# A minibinder on the surface of Imperialibacter cytidine deaminase

The binder covers a patch of Imperialibacter cytidine deaminase where a helical face meets neighbouring strands and loops. Nonpolar side chains form much of this surface, with charged and polar groups around and between them.

Target sequence: MLSIEYVYMRRTGKVEIDYTIVSLKELSKEEAALMESALQARFTAHAPYSNFQVGAAALLADGTVVVGSNQENRSFPAGLCAERVCLYHASSNYPDTPIEMLAVVAFPAKLAVAEPAHPCGGCRQVMMEMQHKQRRPFKLLLLYPNEEVLVLEKASDLMPFPFESEI

Starting binder, 80 residues: DPDYEEILEEFLDRLRRKFADDPDQLEKAERFLRRNFRKFRRKYPDADYDTLYDYAESLYFFAIFRFYILDDGDDDQDFV

In silico complex, binder last:
Amino acid sequence: MLSIEYVYMRRTGKVEIDYTIVSLKELSKEEAALMESALQARFTAHAPYSNFQVGAAALLADGTVVVGSNQENRSFPAGLCAERVCLYHASSNYPDTPIEMLAVVAFPAKLAVAEPAHPCGGCRQVMMEMQHKQRRPFKLLLLYPNEEVLVLEKASDLMPFPFESEI
Amino acid sequence: DPDYEEILEEFLDRLRRKFADDPDQLEKAERFLRRNFRKFRRKYPDADYDTLYDYAESLYFFAIFRFYILDDGDDDQDFV
């Protein structure tokens, strides 16, 4: 029986997120190759509404590389971000092969107005689902406009309080 | 074509700074950027400034990944 006093006790906590920002030359060859694949993938984007072309590339545990680009839709909810196109392709075609790393490259037209393109909430939740399904995290690389790369060792760090309810 | 030449020189200057210590790879990266940017301009003669800039910037990053980091690229390789 839970005590009523226990139920009313306030508890606090902190969540810390470790991240690394590196220059391009500090990337490993494997990381640079995946970033290159993501860069090339963005040229198939369909982005007439945002003009924001995004490419994504996933490296799987067996060395397979899967790519995706954002596909917008006049009915916005029907669109998919590059990350989701890439991740769903990997999950659908290679369901038993874990994702080890995901690279994302987004280019606005000019750097002067460019800001880092962090994954949207929906893409963060899909990353959480993929880590849950495969039972291990994957690394996330995000190209920044100033020739730097944000590195998260676990994509789950983008969402410290994820939706994890068992239904 | 003043927009084309302005953009080309900007990204060539960026390559020269990035590859300051590796003249052989700089030469490959410059040839790659010049070749592919010229091909793009010929294919899209009506491309506006922002489109030209975006494409040149993409070539610059591709050159960094291929010739600066991976150090194994072919400068005759087409980009897109």

The binder lays its third helix across the patch. Its Phe61, Phe62 and Phe65 together cover target Leu24, Ala32, Leu39, Phe107 and their neighbours, while its Tyr55 and Phe79 meet target Phe43. Salt bridges reach target Glu36, Arg42, Lys110 and Glu147.

Every structure and binding outcome here comes from computation, with no experiment behind it. Each mutant carries one substitution in the binder and is compared with the baseline, the best design up to that point.

## 1. Tyrosine in place of Ile69

Ile69, late in the third helix, rests against target Leu24 and Ala32. Predicted binding is greatly reduced. The mutant cannot be placed reliably on the target, so crowding by the larger ring is only a guess.

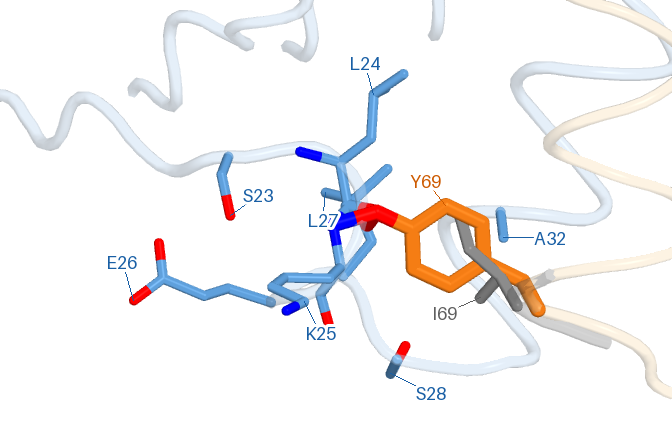
Tyrosine (orange) in place of Ile69 (gray), with target residues in blue, including Leu24, Lys25 and Ala32. The close-ups each come from a single predicted structure, whose polar contacts are dashed; the text follows the consensus of the predictions, so the two can differ.

## 2. Valine in place of Tyr53

Tyr53 sits early in the same helix, with no consistent target partner. Predicted binding is essentially unchanged. Valine finds no partner either, which suggests the ring contributes little in this baseline.

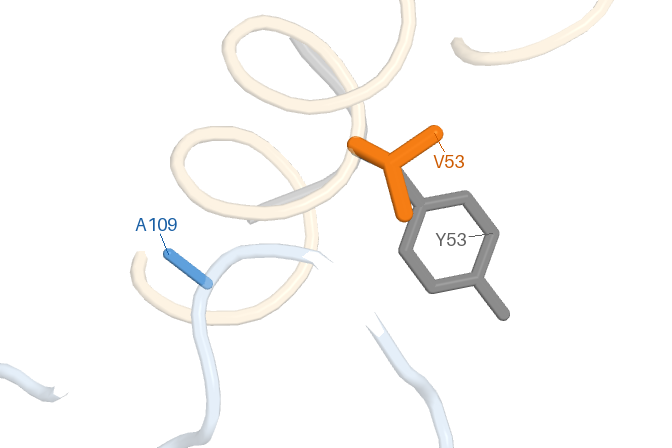
Valine in place of Tyr53, near target Ala109.

## 3. Lysine in place of Arg66

Arg66, on the third helix, forms a salt bridge with target Glu36. The mutant ranks about level, and arginine stays. Lysine keeps the bridge and lies against the glutamate, so either positive side chain appears to serve here.

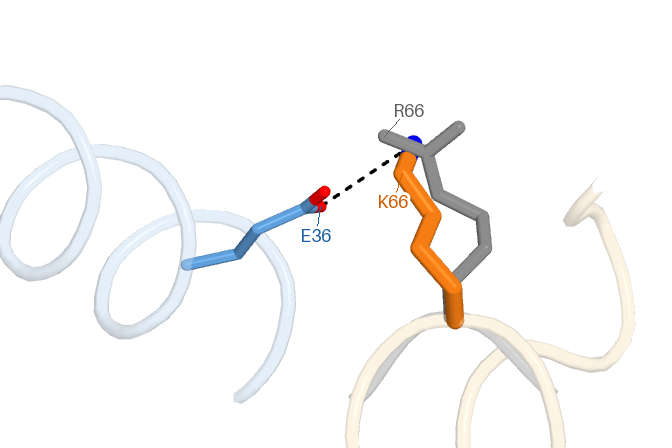
Lysine in place of Arg66, beside target Glu36.

## 4. Threonine in place of Asp54

Asp54, early in the third helix, pairs with the opposite charge of target Arg42. Predicted affinity holds steady. Threonine gives up that bridge but hydrogen-bonds to the backbone of target Pro108, and binder Asp50 settles against target Lys110. The gains may offset the loss.

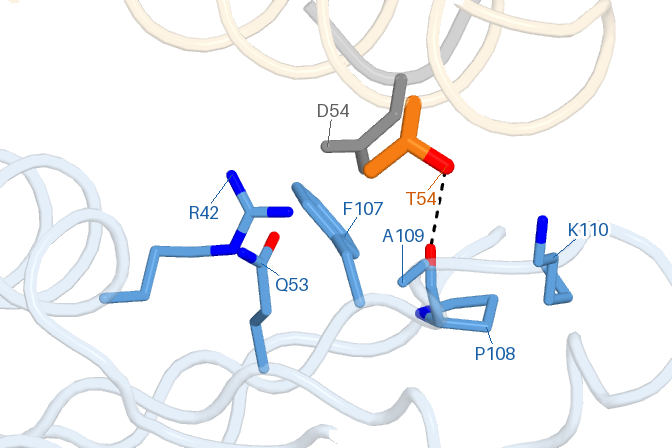
Threonine in place of Asp54, with target Arg42, Pro108 and Lys110.

## 5. Alanine in place of Phe65

Phe65 reaches from the third helix to target Leu24, Ala32, Met35, Glu36 and Leu39. This mutant underperforms in silico. No dependable bound arrangement emerges, but a methyl group probably leaves too much of this largely nonpolar site empty.

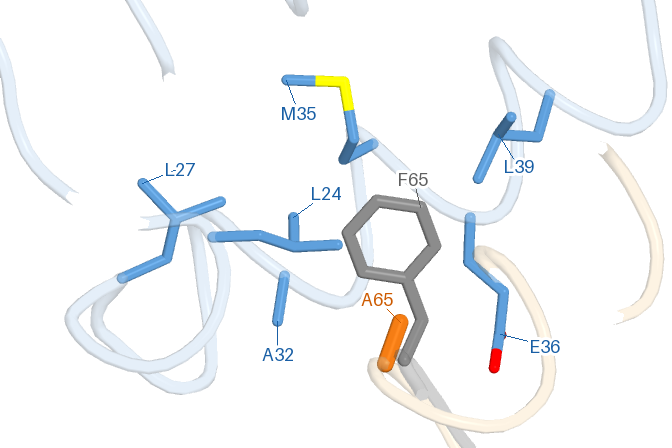
Alanine in place of Phe65, among target Leu24, Ala32, Met35 and Leu39.

## 6. Valine in place of Phe61

Phe61, midway along the helix, touches target Leu24, Phe107, Leu143 and Glu147. The ranking hardly moves, and the substitution is not kept. Valine contacts target Leu39 and Phe107, while binder Ser58 also reaches that ring. Such repacking may compensate for the smaller side chain.

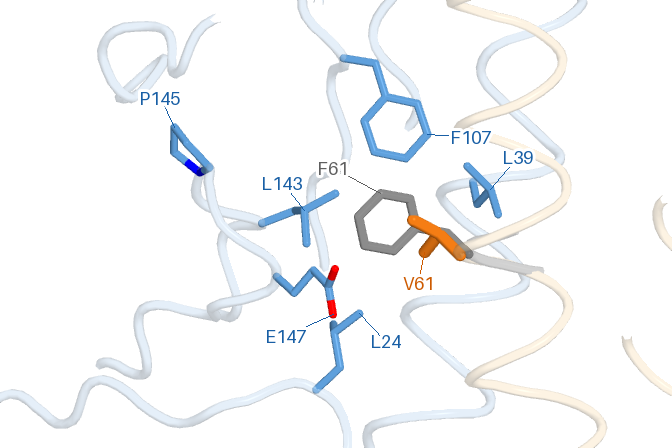
Valine in place of Phe61, with target Leu24, Leu39, Phe107 and Leu143.

## 7. Isoleucine in place of Tyr53

The baseline is still the starting design, where Tyr53 makes no lasting target contact. Predicted binding is again unchanged. Isoleucine also stays clear of the target, consistent with a tolerant position at the rim.

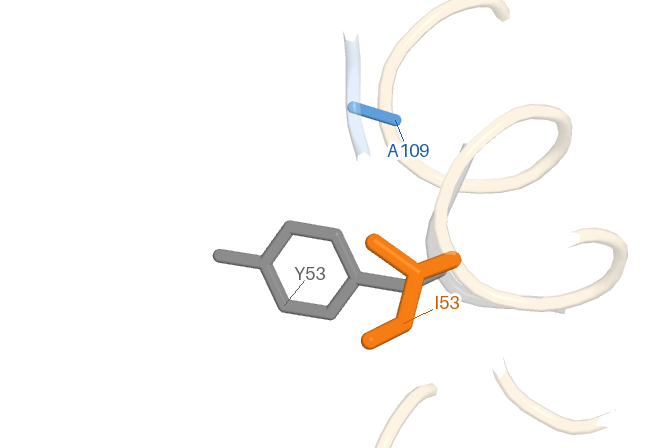
Isoleucine in place of Tyr53, near target Ala109.

## 8. Leucine in place of Phe65

The Phe65 ring lies among target Leu24, Ala32, Met35, Glu36 and Leu39. Predicted binding is improved, and this mutant becomes the baseline. Leucine keeps those partners except Leu39. Nearby, binder Phe62 gains target Gln40, and binder Ile69 shifts from target Leu24 to Lys25. Leucine plausibly fills space that alanine cannot, while letting the helix seat more comfortably than the ring does.

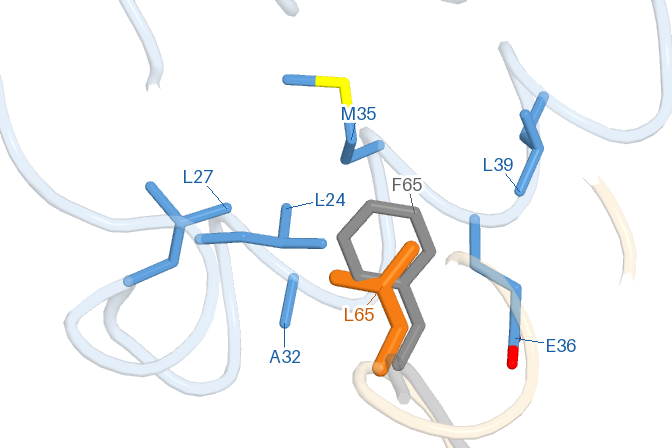
Leucine in place of Phe65, among target Leu24, Ala32, Met35 and Glu36.

## 9. Glutamate in place of Asp24

Binder Asp24 lies in the second helix and has no steady contact with the target. The mutant performs much like the baseline in silico. Glutamate keeps the charge and gains no partner, so the interface presumably feels little difference.

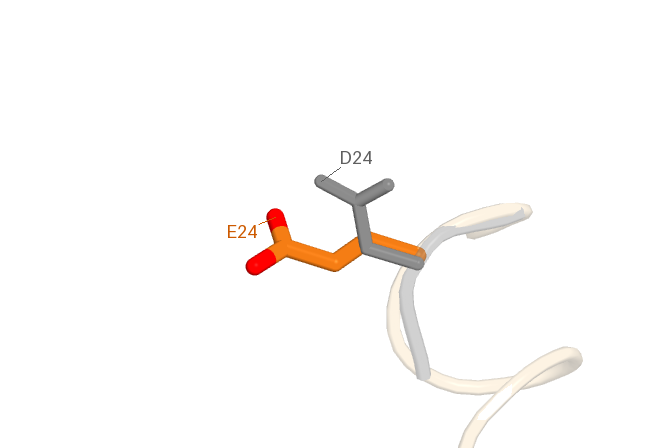
Glutamate in place of binder Asp24, with no target residue close enough to draw.

## 10. Valine in place of Tyr55

Tyr55, on the third helix, leans on target Phe43. Predicted affinity falls. Valine makes no stable target contact, and binder Phe79 loses its contact with target Leu39. A short side chain probably cannot span the gap that the aromatic ring covers.

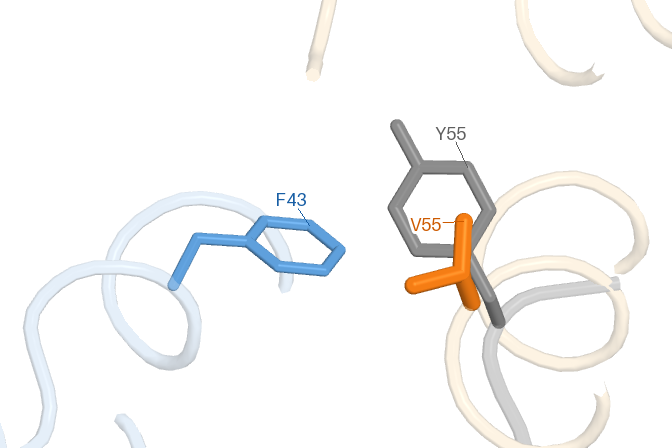
Valine in place of Tyr55, beside target Phe43.

## 11. Lysine in place of Arg66

Arg66 still bridges to target Glu36, now with Leu65 as its neighbour in the binder. The mutant ranks higher, and lysine is carried forward. It retains the bridge and adds packing and a backbone hydrogen bond with the same glutamate. Binder Lys18 gains target Lys25 and binder Leu70 reaches target Glu36, although binder Asp72 brings a like charge near that residue.

The same substitution is neutral in mutant 3, so its benefit appears to depend on Leu65, perhaps through how the helix sits.

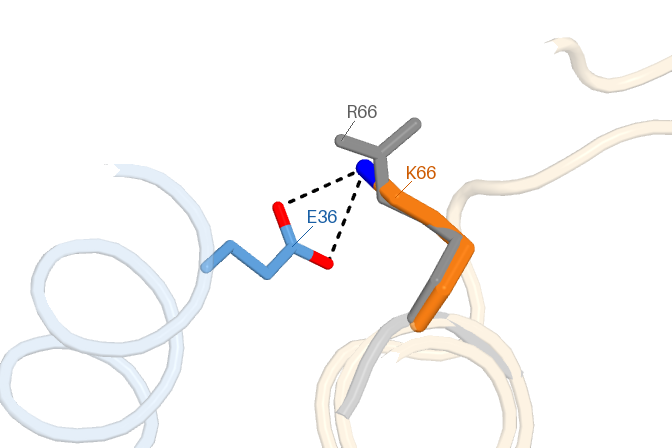
Lysine in place of Arg66, with target Glu36.

## 12. Arginine in place of Glu57

Glu57, on the third helix, only grazes target Phe107 and Pro145. Predicted affinity rises sharply, making this the new baseline. Arginine lies against target Phe107. Its long chain and flat, positive head suit an aromatic neighbour better than a carboxylate does, so a cation–π interaction is plausible. The charge reversal may also matter beyond this contact.

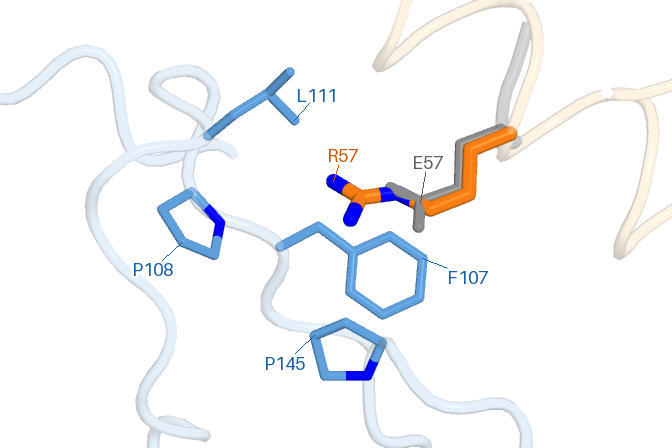
Arginine in place of Glu57, with target Phe107, Pro108, Leu111 and Pro145.

## 13. Valine in place of Phe79

Phe79, in the binder's terminal loop, covers target Leu39, Gln40 and Phe43 and makes a backbone hydrogen bond with that glutamine. The substitution is predicted to weaken binding. Valine merely brushes target Gln40. Binder Phe62 picks up target Leu39 and Phe43, but apparently cannot make up for the loop's lost anchor.

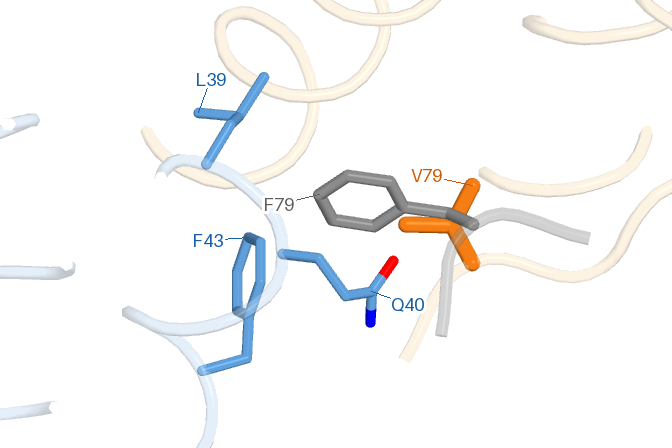
Valine in place of Phe79, with target Leu39, Gln40 and Phe43.

## 14. Tyrosine in place of Lys66

Lys66 lies along target Glu36 and forms a salt bridge with it. The mutant ranks lower. Tyrosine preserves the packing but not the bridge, which points to positive charge as the useful property shared by lysine and arginine.

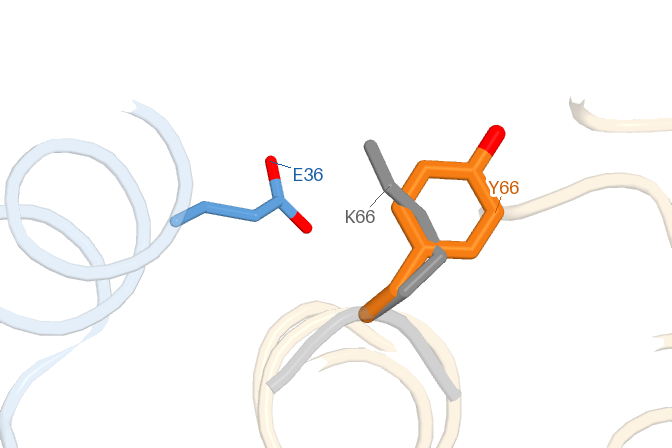
Tyrosine in place of Lys66, beside target Glu36.

## 15. Leucine in place of Phe62

Phe62, in the middle of the third helix, presses against target Glu36 and Gln40. Predicted affinity falls steeply. Leucine touches target Glu36 and Leu39, while binder Phe79 loses its packing with target Leu39 and Phe43 and its hydrogen bond to target Gln40. The Phe62 ring may therefore help position the terminal loop.

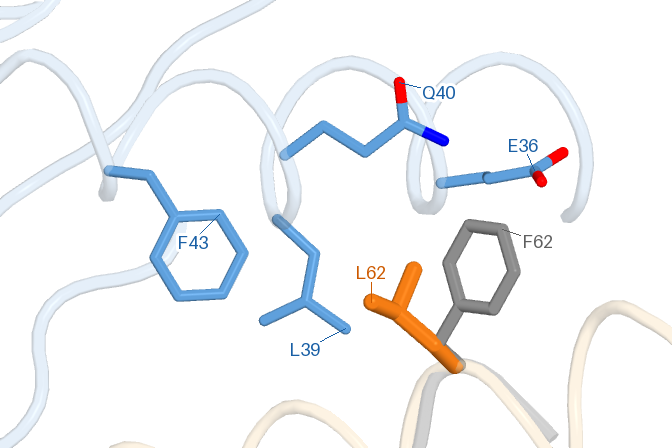
Leucine in place of Phe62, with target Glu36, Leu39, Gln40 and Phe43.

## 16. Asparagine in place of Phe62

The baseline retains Phe62 against target Glu36 and Gln40. Predicted binding is reduced, though less severely than with leucine. Asparagine hydrogen-bonds to both residues and touches target Leu39, and binder Phe79 keeps its contacts. That may explain the milder loss, although the new bonds seem not to replace the ring's broad surface.

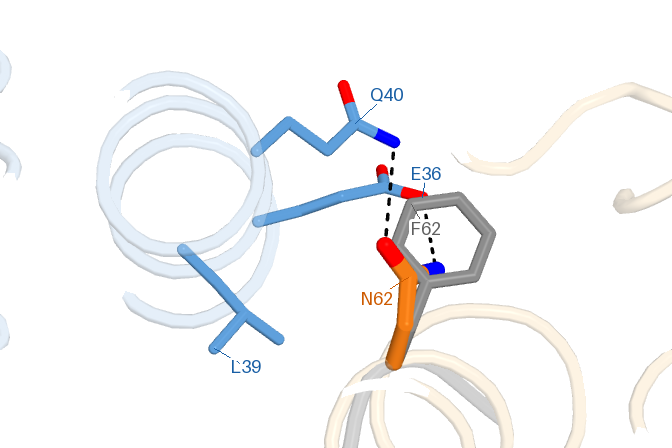
Asparagine in place of Phe62, with target Glu36, Leu39 and Gln40.

## 17. Valine in place of Leu65

Leu65 nestles among target Leu24, Ala32, Met35 and Glu36. In silico, the mutant underperforms. Valine keeps target Ala32 and Glu36 but no longer reaches Leu24 or Met35. Like alanine, it is probably too short, and its branching near the backbone is also less suited to a helix.

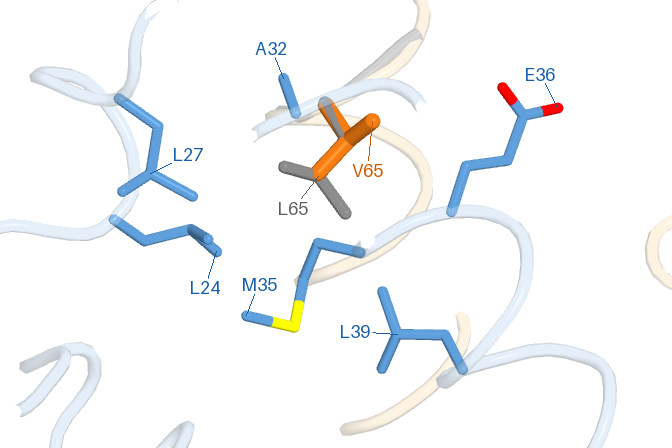
Valine in place of Leu65, among target Leu24, Ala32, Met35 and Glu36.

## 18. Leucine in place of Tyr68

Tyr68, near the end of the third helix, rests on target Lys25. Predicted binding is about the same, and tyrosine stays. Leucine makes the equivalent contact, suggesting that nonpolar surface against the lysine's chain is enough.

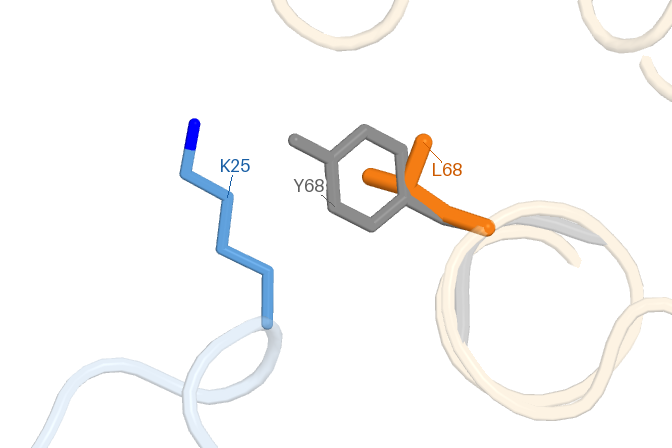
Leucine in place of Tyr68, beside target Lys25.

## The final design and what the target favors

The best design is mutant 12, which ranks far higher than the start and has a confidently predicted interface. It carries leucine in place of Phe65, lysine in place of Arg66 and arginine in place of Glu57.

Final binder: DPDYEEILEEFLDRLRRKFADDPDQLEKAERFLRRNFRKFRRKYPDADYDTLYDYARSLYFFAILKFYILDDGDDDQDFV

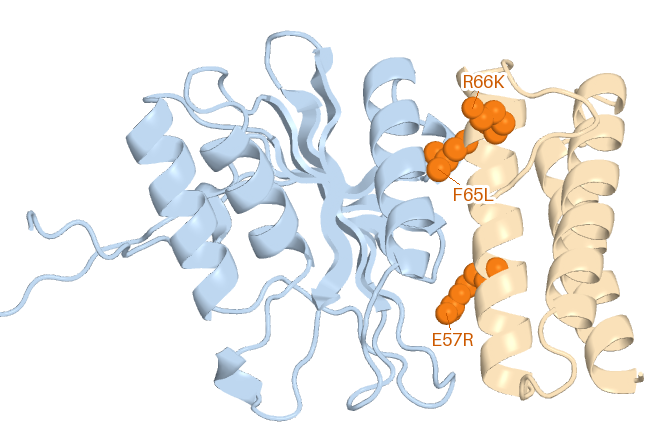
The final complex, with the target pale blue, the binder pale orange and the side chains that differ from the start as orange spheres.

The predictions favor a binder helix with closely fitted nonpolar side chains. Leucine does best among the residues tried at position 65, reaching target Leu24 and Met35, and isoleucine is much preferred to tyrosine at 69. Aromatic rings are favored at binder positions 55, 62 and 79, which together cover the target helix from Glu36 to Phe43. Positive side chains are favored at 57, with arginine against target Phe107, and at 66, opposite target Glu36, where lysine outranks arginine once binder Leu65 is present.

Binder positions 24, 53, 54, 61 and 68 tolerate the substitutions tried, without predicted gain. The predictions argue against shrinking position 65 below leucine, putting a bulky ring at 69, dropping the charge at 66, or trading the rings at 55, 62 and 79 for smaller side chains.